Designing an antibody Fv against a DjlA N-terminal domain protein

The target is a co-chaperone DjlA N-terminal domain-containing protein from Bacteroidota.

Target sequence: MKLNKPIAGYHLLMILSAVDNQFSFKEDKVIAEFISQQFPIEINLDNEISFLAALPKSEYMEHFQKAMADFYSDSTEAERMNLIDFAVKLAKATQPITKEENIFIDELFNEWTETAI

Starting VH and VL, each numbered sequentially: VH: QVQLVQSGAEVKKPGSSVKVSCKASGGTYIPRSSSWVRQAPGQGLEWMGGINYNRGTINYAQKFQGRVTITADESTSTAYMELSSLRSEDTAVYYCARLGSDLGLGGGLSYVWGQGTLVTVSS VL: AIRMTQSPSSVSASVGDRVTITCRASQGVYYGFAWYQQKPGRAPKLLISTAFILQSGVPSRFSGGGSGRGFTLTISSLQLEDFATYYCQQKFRAPATFGQGTKVEIK

Predicted starting complex, target first:
């Protein structure tokens, strides 16, 4: 099922938060900030939280790639770079950045730019 | 461990062409992009052009537009760069570089550079 | 093409010094930015991708910062093996241009 742009962005940030197996209040604030930017009125994300909590870690990359594609299809370049700003803030909130986070952030950025080298 | 192995050094006359190969070996991965970068003696790095496989695009630096052709043969995991109408200022080490997805356990991106190919242009 | 300007062009430093190299792009490149180390006779080695992501096997004394147009590479405590030339690169837009290089010389 295709995710709409802000929900796809939420999935991307939630996976980045989850890959290090660490809860962080700072990460919650970053994701909440993204959601409040996307939705001026509070929304119910219980279905998204339930889905992501049930997602096996072995399926994270496949789902991440799908969410990247869904976000790309409905977004401008500026909107994609804004999401990357949130992804960077999220990664820095869990210093040191883990090897797993590096892999997912590299995937995100290289998929959305013209050249990797 | 994926490695990029480039063809050997060449000595060329002005006005001729050179074609440098770059073969990926030692692993299994899906290429995402390939780029060619050169470095003249005592000088910095200069991007020449590259392929973005996901978008199916090829881009060249303006300086080389019309003289450079970058191609790839994915059946042999080999990329090529051909530079025509060679001049003495084209004397440089030519590097290939690739980004690819590792298909092994865990996945991830692999950034790899070839060893470089010296091309000397002299009369 | 997006011009990349590094500073300083060279620096002489002692082991243990903090070294900061800066790079500015002529227009915004967001996080499409990388740092490379090159030793004589060797291919460049990617140190940092996406402006701040430290590559596997790169010592933690290396760090990257910045976004948009202004970027830094910091070596928190210089070691003898860090003698090299360092290049920045933007990779947001083709052509993926490099800075002119910064030579780090160990005093």

Every structure and every effect on binding here is a computed prediction, not a measurement.

Variant 1. VH L109 rests against target D106, VL F52 against target V88, K92 and I97, and VL K91 hydrogen-bonds to the target's A116 backbone. What do VH L109N, VL F52V and VL K91Y do together? Result: The model finds binding about as likely, and the starting design remains the baseline. N109 and V52 only graze the target, while Y91 meets target F109, T115 and I117. Its contacts may offset the losses, which include several VH contacts with target I117.

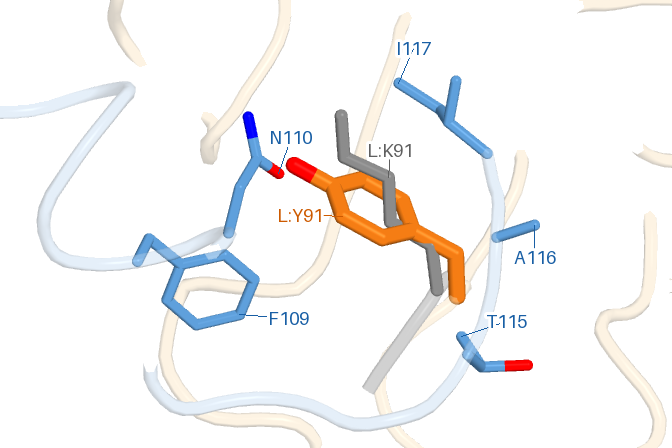
VL K91Y beside target F109, N110, T115, A116 and I117, with the old side chain gray, the new one orange and target residues blue. These views use one predicted model apiece and draw its polar contacts as dashes; the text counts only contacts that most of the models share.

Variant 2. VH Y111 touches target D106, N110 and I117, VL Y31 covers target I84, V88 and F109 and hydrogen-bonds to D85, and VL R93 pairs with target E77 and E114. How do VH Y111G, VL Y31N and VL R93F fare? Result: Binding is far less likely, by the model, so the baseline stays. No reliable binding position emerges. Removing both tyrosine rings and a positive charge probably strips away too much, though no single swap can be blamed.

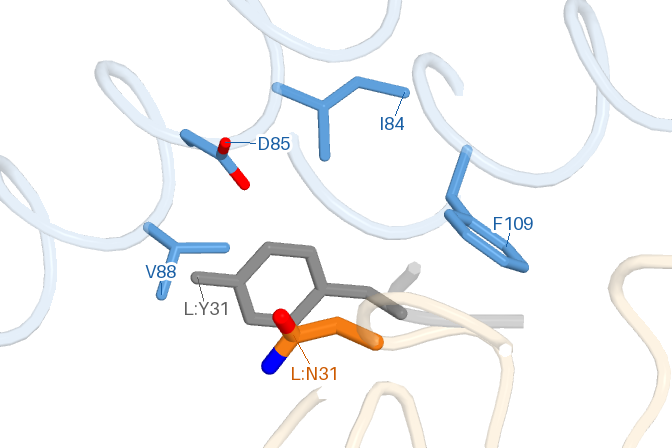
VL Y31N with target I84, D85, V88 and F109.

Variant 3. VH S35 hydrogen-bonds to the backbone of target I117, and VL Y31 covers the target's I84, V88 and F109 patch. What follows from VH S35F with VL Y31R? Result: The model rates this pair far less likely to bind, and it is dropped. The complex cannot be placed with confidence. Phenylalanine may crowd target I117, and arginine may suit the largely nonpolar patch poorly.

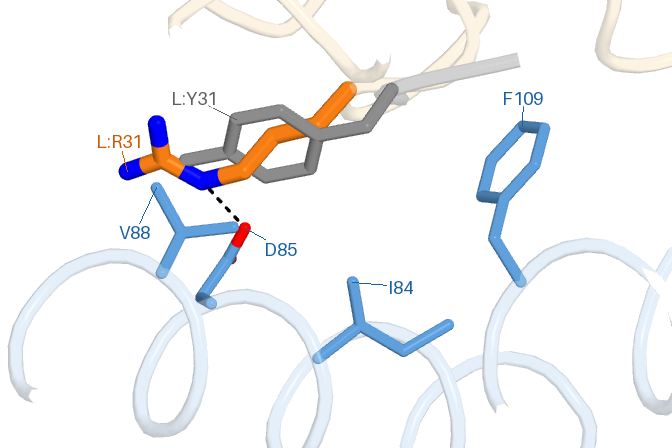
VL Y31R with target I84, D85, V88 and F109.

Variant 4. VL Y30, in CDR-L1, leans on target M81. What happens with VL Y30Q? Result: This variant is more likely to bind, by the model, and becomes the baseline. Q30 still touches target M81, reaches I84, and hydrogen-bonds to D85 and the M81 backbone. A slim, flexible amide seems to suit this mixed polar and nonpolar stretch of helix better than a ring.

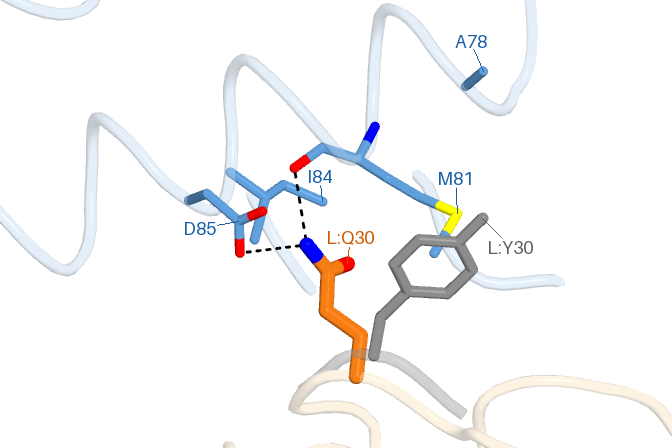
VL Y30Q with target A78, M81, I84 and D85.

Variant 5. VH R55 hydrogen-bonds to target Y72 and the W112 backbone, VH Y111 hydrogen-bonds to target D106 and N110, and VL F52 lies against target V88, K92 and I97. What comes of VH R55K, VH Y111F and VL F52L? Result: Predicted binding becomes far less likely, and the baseline holds. K55 bonds to the target's T113 backbone instead, F111 keeps only target I117, and L52 has no lasting contact. VH S35 and W47 also release target I117. The lost hydrogen bonds, including those of the tyrosine hydroxyl, are a plausible cause.

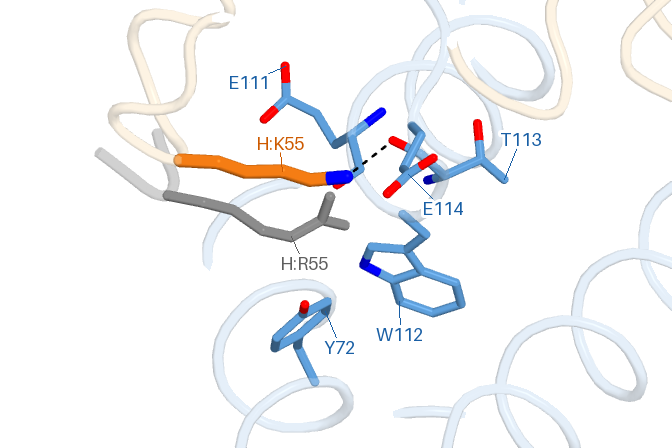
VH R55K with target Y72, E111, W112, T113 and E114.

Variant 6. VH R55 reaches target Y72 and W112, while VL Y31 sits on target I84, V88 and F109. How does VH R55K behave alongside VL Y31F? Result: The pair is less likely to bind, by the model, and is set aside. F31 keeps the ring contacts, whereas K55 again trades its partners for the target's T113 backbone. Lysine may be a poor substitute for arginine's broad, flat tip, though the missing VL 31 hydroxyl could also matter.

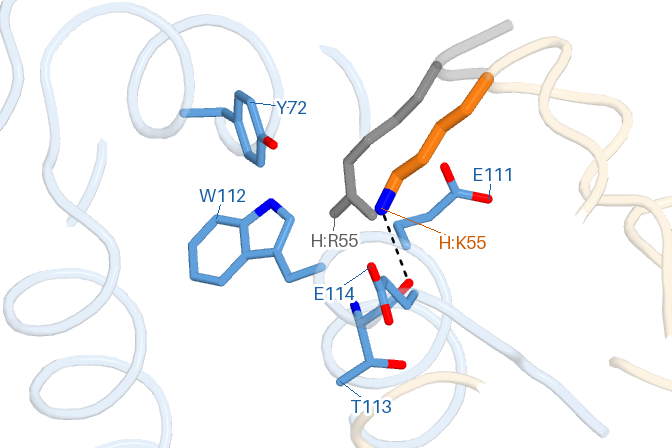
VH R55K near target Y72 and E111 through E114.

Variant 7. The backbone of VL A94, in CDR-L3, hydrogen-bonds to target E114. What does VL A94P do? Result: The modelled likelihood of binding is about unchanged, as is the baseline. Proline has no backbone NH to donate, but its ring rests against target E114, perhaps making up for the lost bond.

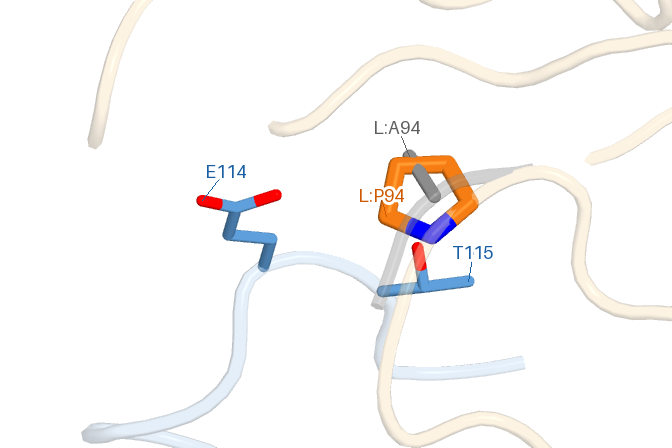
VL A94P with target E114 and T115.

Variant 8. VL F92, also in CDR-L3, presses against target M81. What is the effect of VL F92I? Result: By the model, binding is less likely, so F92 stays. I92 still touches target M81, and the contacts explain little. A flat aromatic ring may fit against methionine better than a branched chain.

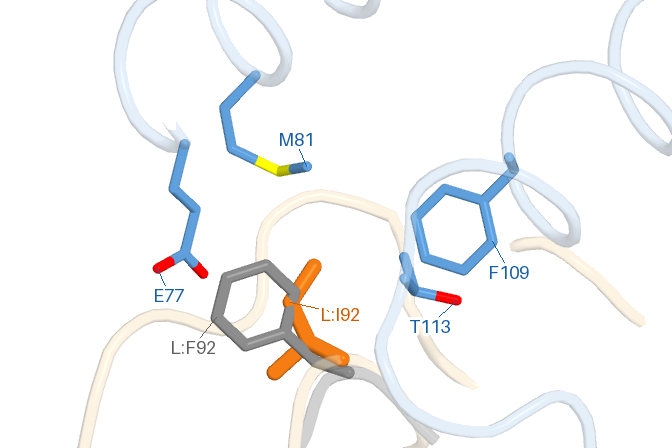
VL F92I with target E77, M81, F109 and T113.

Variant 9. VH R32 forms salt bridges with target E107 and E111, and VL Q89 just brushes target I117. Where do VH R32A and VL Q89W lead? Result: They leave the design far less likely to bind, by the model, and neither is kept. The predicted arrangement is too uncertain to read. Lost charge pairing, a bulky tryptophan near target I117, or both could be responsible.

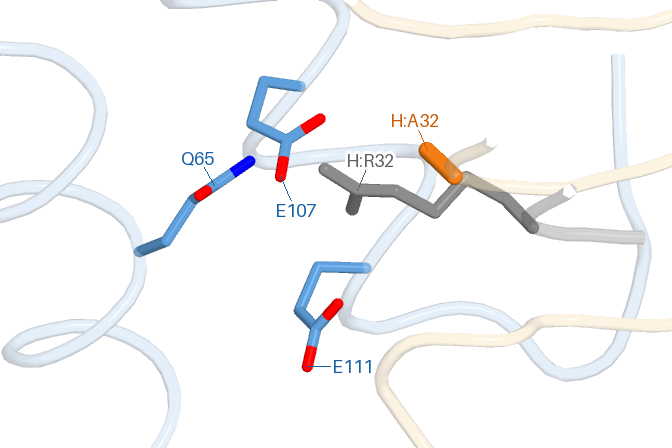
VH R32A with target Q65, E107 and E111.

Variant 10. VL I53, in CDR-L2, lies along target N102, I105 and D106. How does VL I53H compare? Result: The model sees binding as roughly equally likely, and I53 remains. H53 keeps target N102 and hydrogen-bonds to D106, but loses I105, while VL S49 gives up its own bond to target D106. The exchange appears to balance out.

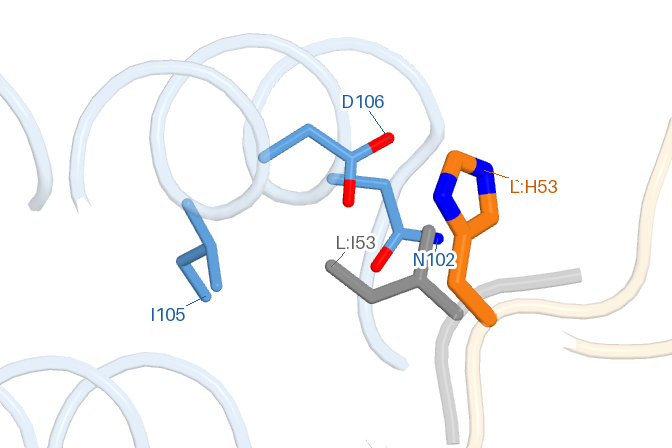
VL I53H with target N102, I105 and D106.

Variant 11. VL S49 hydrogen-bonds to target D106, VL K91 bonds to target N110, T115 and A116, and VL A96 touches target T115. What about VL S49T, K91R and A96R together? Result: The predicted chance of binding hardly moves, and the baseline stands. T49 scarcely reaches target D106, R91 keeps the bonds to target N110 and A116, and R96 adds a salt bridge to target E114. VH S35 and W47 lose contacts with target I117, possibly cancelling that gain.

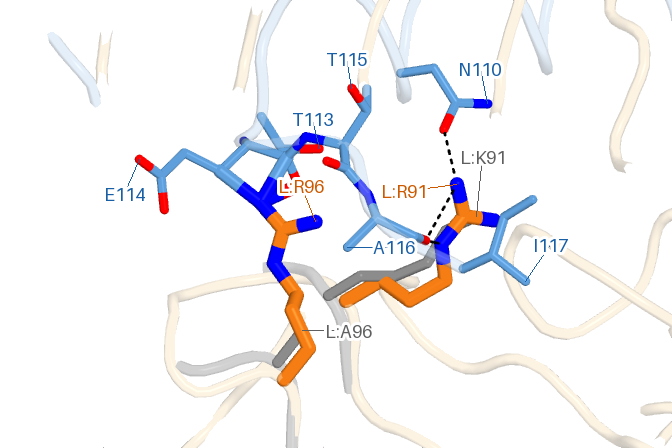
VL K91R and A96R with target N110 and T113 through I117.

Variant 12. VL A94 meets target E114 through a backbone hydrogen bond. What does VL A94R bring? Result: This design is less likely to bind, by the model, and A94 is retained. R94 keeps that bond and adds contact with target E114, but forms no salt bridge, and VL K91 stops resting against target A116. Since proline is tolerated here, arginine's length or charge may be unsettling its neighbours.

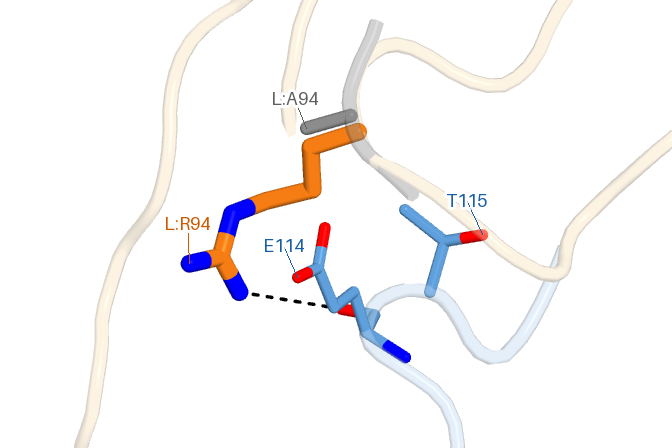
VL A94R with target E114 and T115.

Variant 13. VH N54 hydrogen-bonds to target E111, VH L109 touches target D106, E107 and N110, and VL K91 bonds to target N110, T115 and A116. What do VH N54R, VH L109P and VL K91R produce? Result: Binding becomes more likely, by the model, and all three enter the baseline. R54 forms a salt bridge with target E111, P109 rests on target D106, and R91 lies against target A116 and I117. Charge pairing, a stiffer CDR-H3 or a closer fit to the target's tail could each contribute.

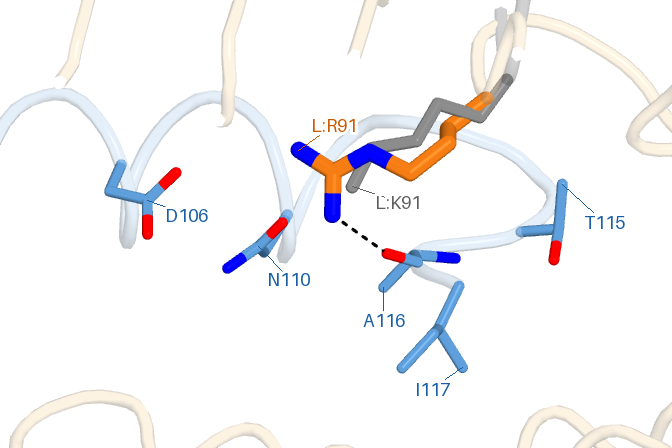
VL K91R with target D106, N110, T115, A116 and I117.

Variant 14. VH S33 only skims target A116 and I117, and VL F33 has no consistent target contact. How do VH S33M and VL F33L turn out? Result: The model judges the pair more likely to bind, making this the baseline. M33 settles against target T115 and A116, and VH L99 shifts from target A116 to I117. Methionine plausibly fills space beside the tail, though VL L33, still out of contact, could help indirectly.

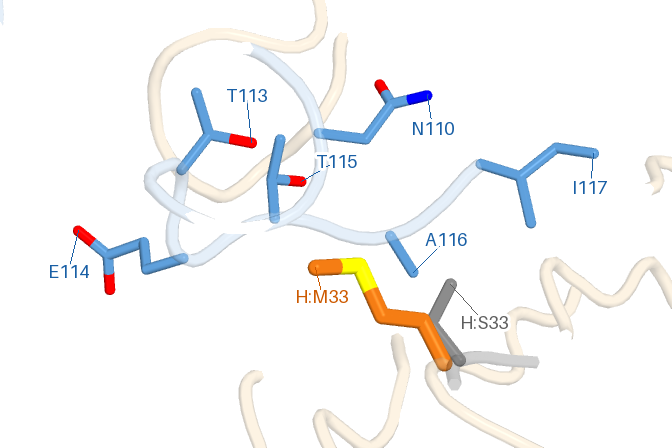
VH S33M with target N110 and T113 through I117.

Variant 15. VH R54 lies against target E111 and forms a salt bridge with it. What changes with VH R54T? Result: Binding is about as likely, by the model, and R54 stays. T54 makes only faint contact with target E111. The salt bridge therefore seems dispensable, perhaps because VH R32 and R55 also engage that glutamate.

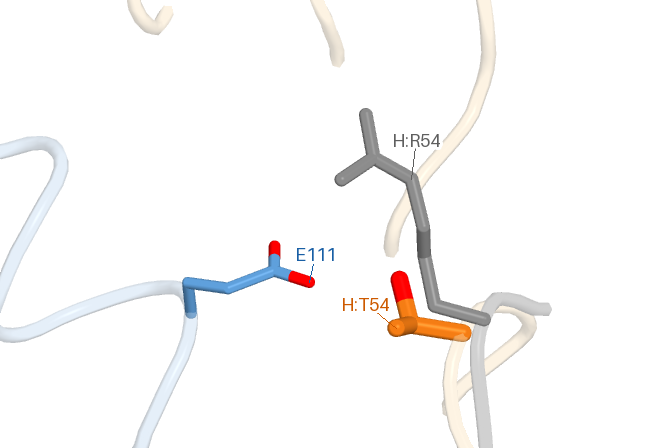
VH R54T with target E111.

Variant 16. VH S35 touches target I117 and bonds to its backbone, while VH I51 makes no regular target contact. What follows from VH S35N and I51E? Result: The model makes binding less likely, and both swaps are discarded. N35 merely grazes target A116, and E51 remains out of contact. VH W47 and A97 lose target I117, and VH N52 loses its bond to target E114. Asparagine may displace the tail, or the new charge may disturb CDR-H2.

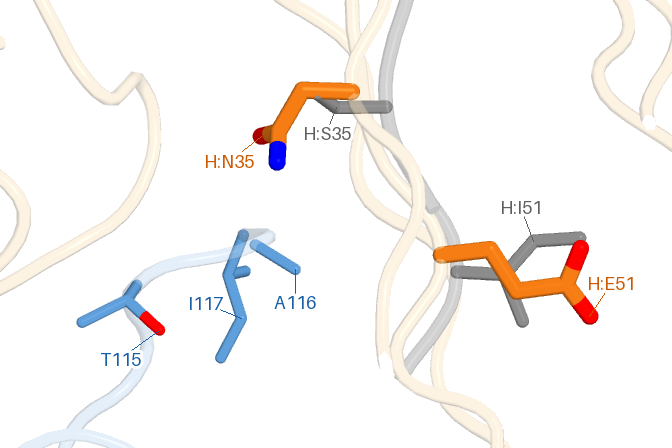
VH S35N and I51E with target T115, A116 and I117.

The best design overall is variant 14, carrying VH S33M, N54R and L109P with VL Y30Q, F33L and K91R. By the model, it is far more likely to bind than the start, and its interface is predicted with confidence.

Final sequences: VH: QVQLVQSGAEVKKPGSSVKVSCKASGGTYIPRMSSWVRQAPGQGLEWMGGINYRRGTINYAQKFQGRVTITADESTSTAYMELSSLRSEDTAVYYCARLGSDLGLGGGPSYVWGQGTLVTVSS VL: AIRMTQSPSSVSASVGDRVTITCRASQGVQYGLAWYQQKPGRAPKLLISTAFILQSGVPSRFSGGGSGRGFTLTISSLQLEDFATYYCQQRFRAPATFGQGTKVEIK

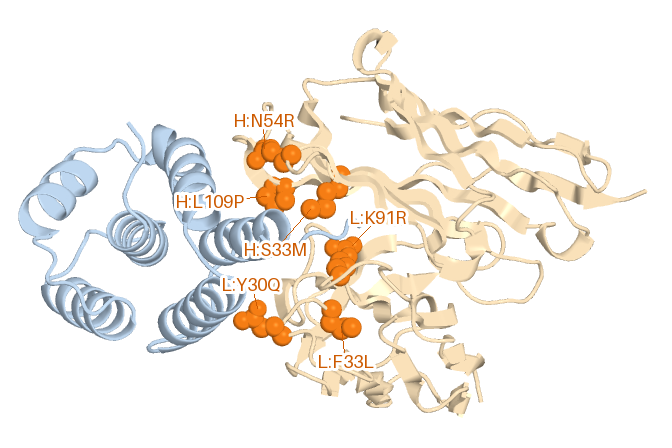
The whole final complex, with the target pale blue, the binder pale orange and side chains that differ from the start as orange spheres.

Along the target's M81 to V88 helix and nearby F109, the predictions favor glutamine at VL 30 for hydrogen bonding and an aromatic ring at VL 92, both supported by single swaps. Tyrosine at VL 31 covers the nonpolar patch, though it changes only alongside other swaps.

Around the target's acidic D106, E107 and E111, they favor keeping arginine at VH 32 and 55 and tyrosine's hydroxyl at VH 111. At the target's T115 to I117 tail, they favor a small serine at VH 35 and methionine at VH 33. All of this rests on combined swaps, as does the case for VH P109 and VL R91.

There is some freedom at VH 54, which accepts threonine, at VL 53, which accepts histidine, and at VL 94, which accepts proline. The predictions argue against isoleucine at VL 92 and arginine at VL 94 and, less directly, against lysine at VH 55 or larger side chains at VH 35 and VL 89. An added salt bridge is not by itself a sign of better predicted binding, even on this acidic surface.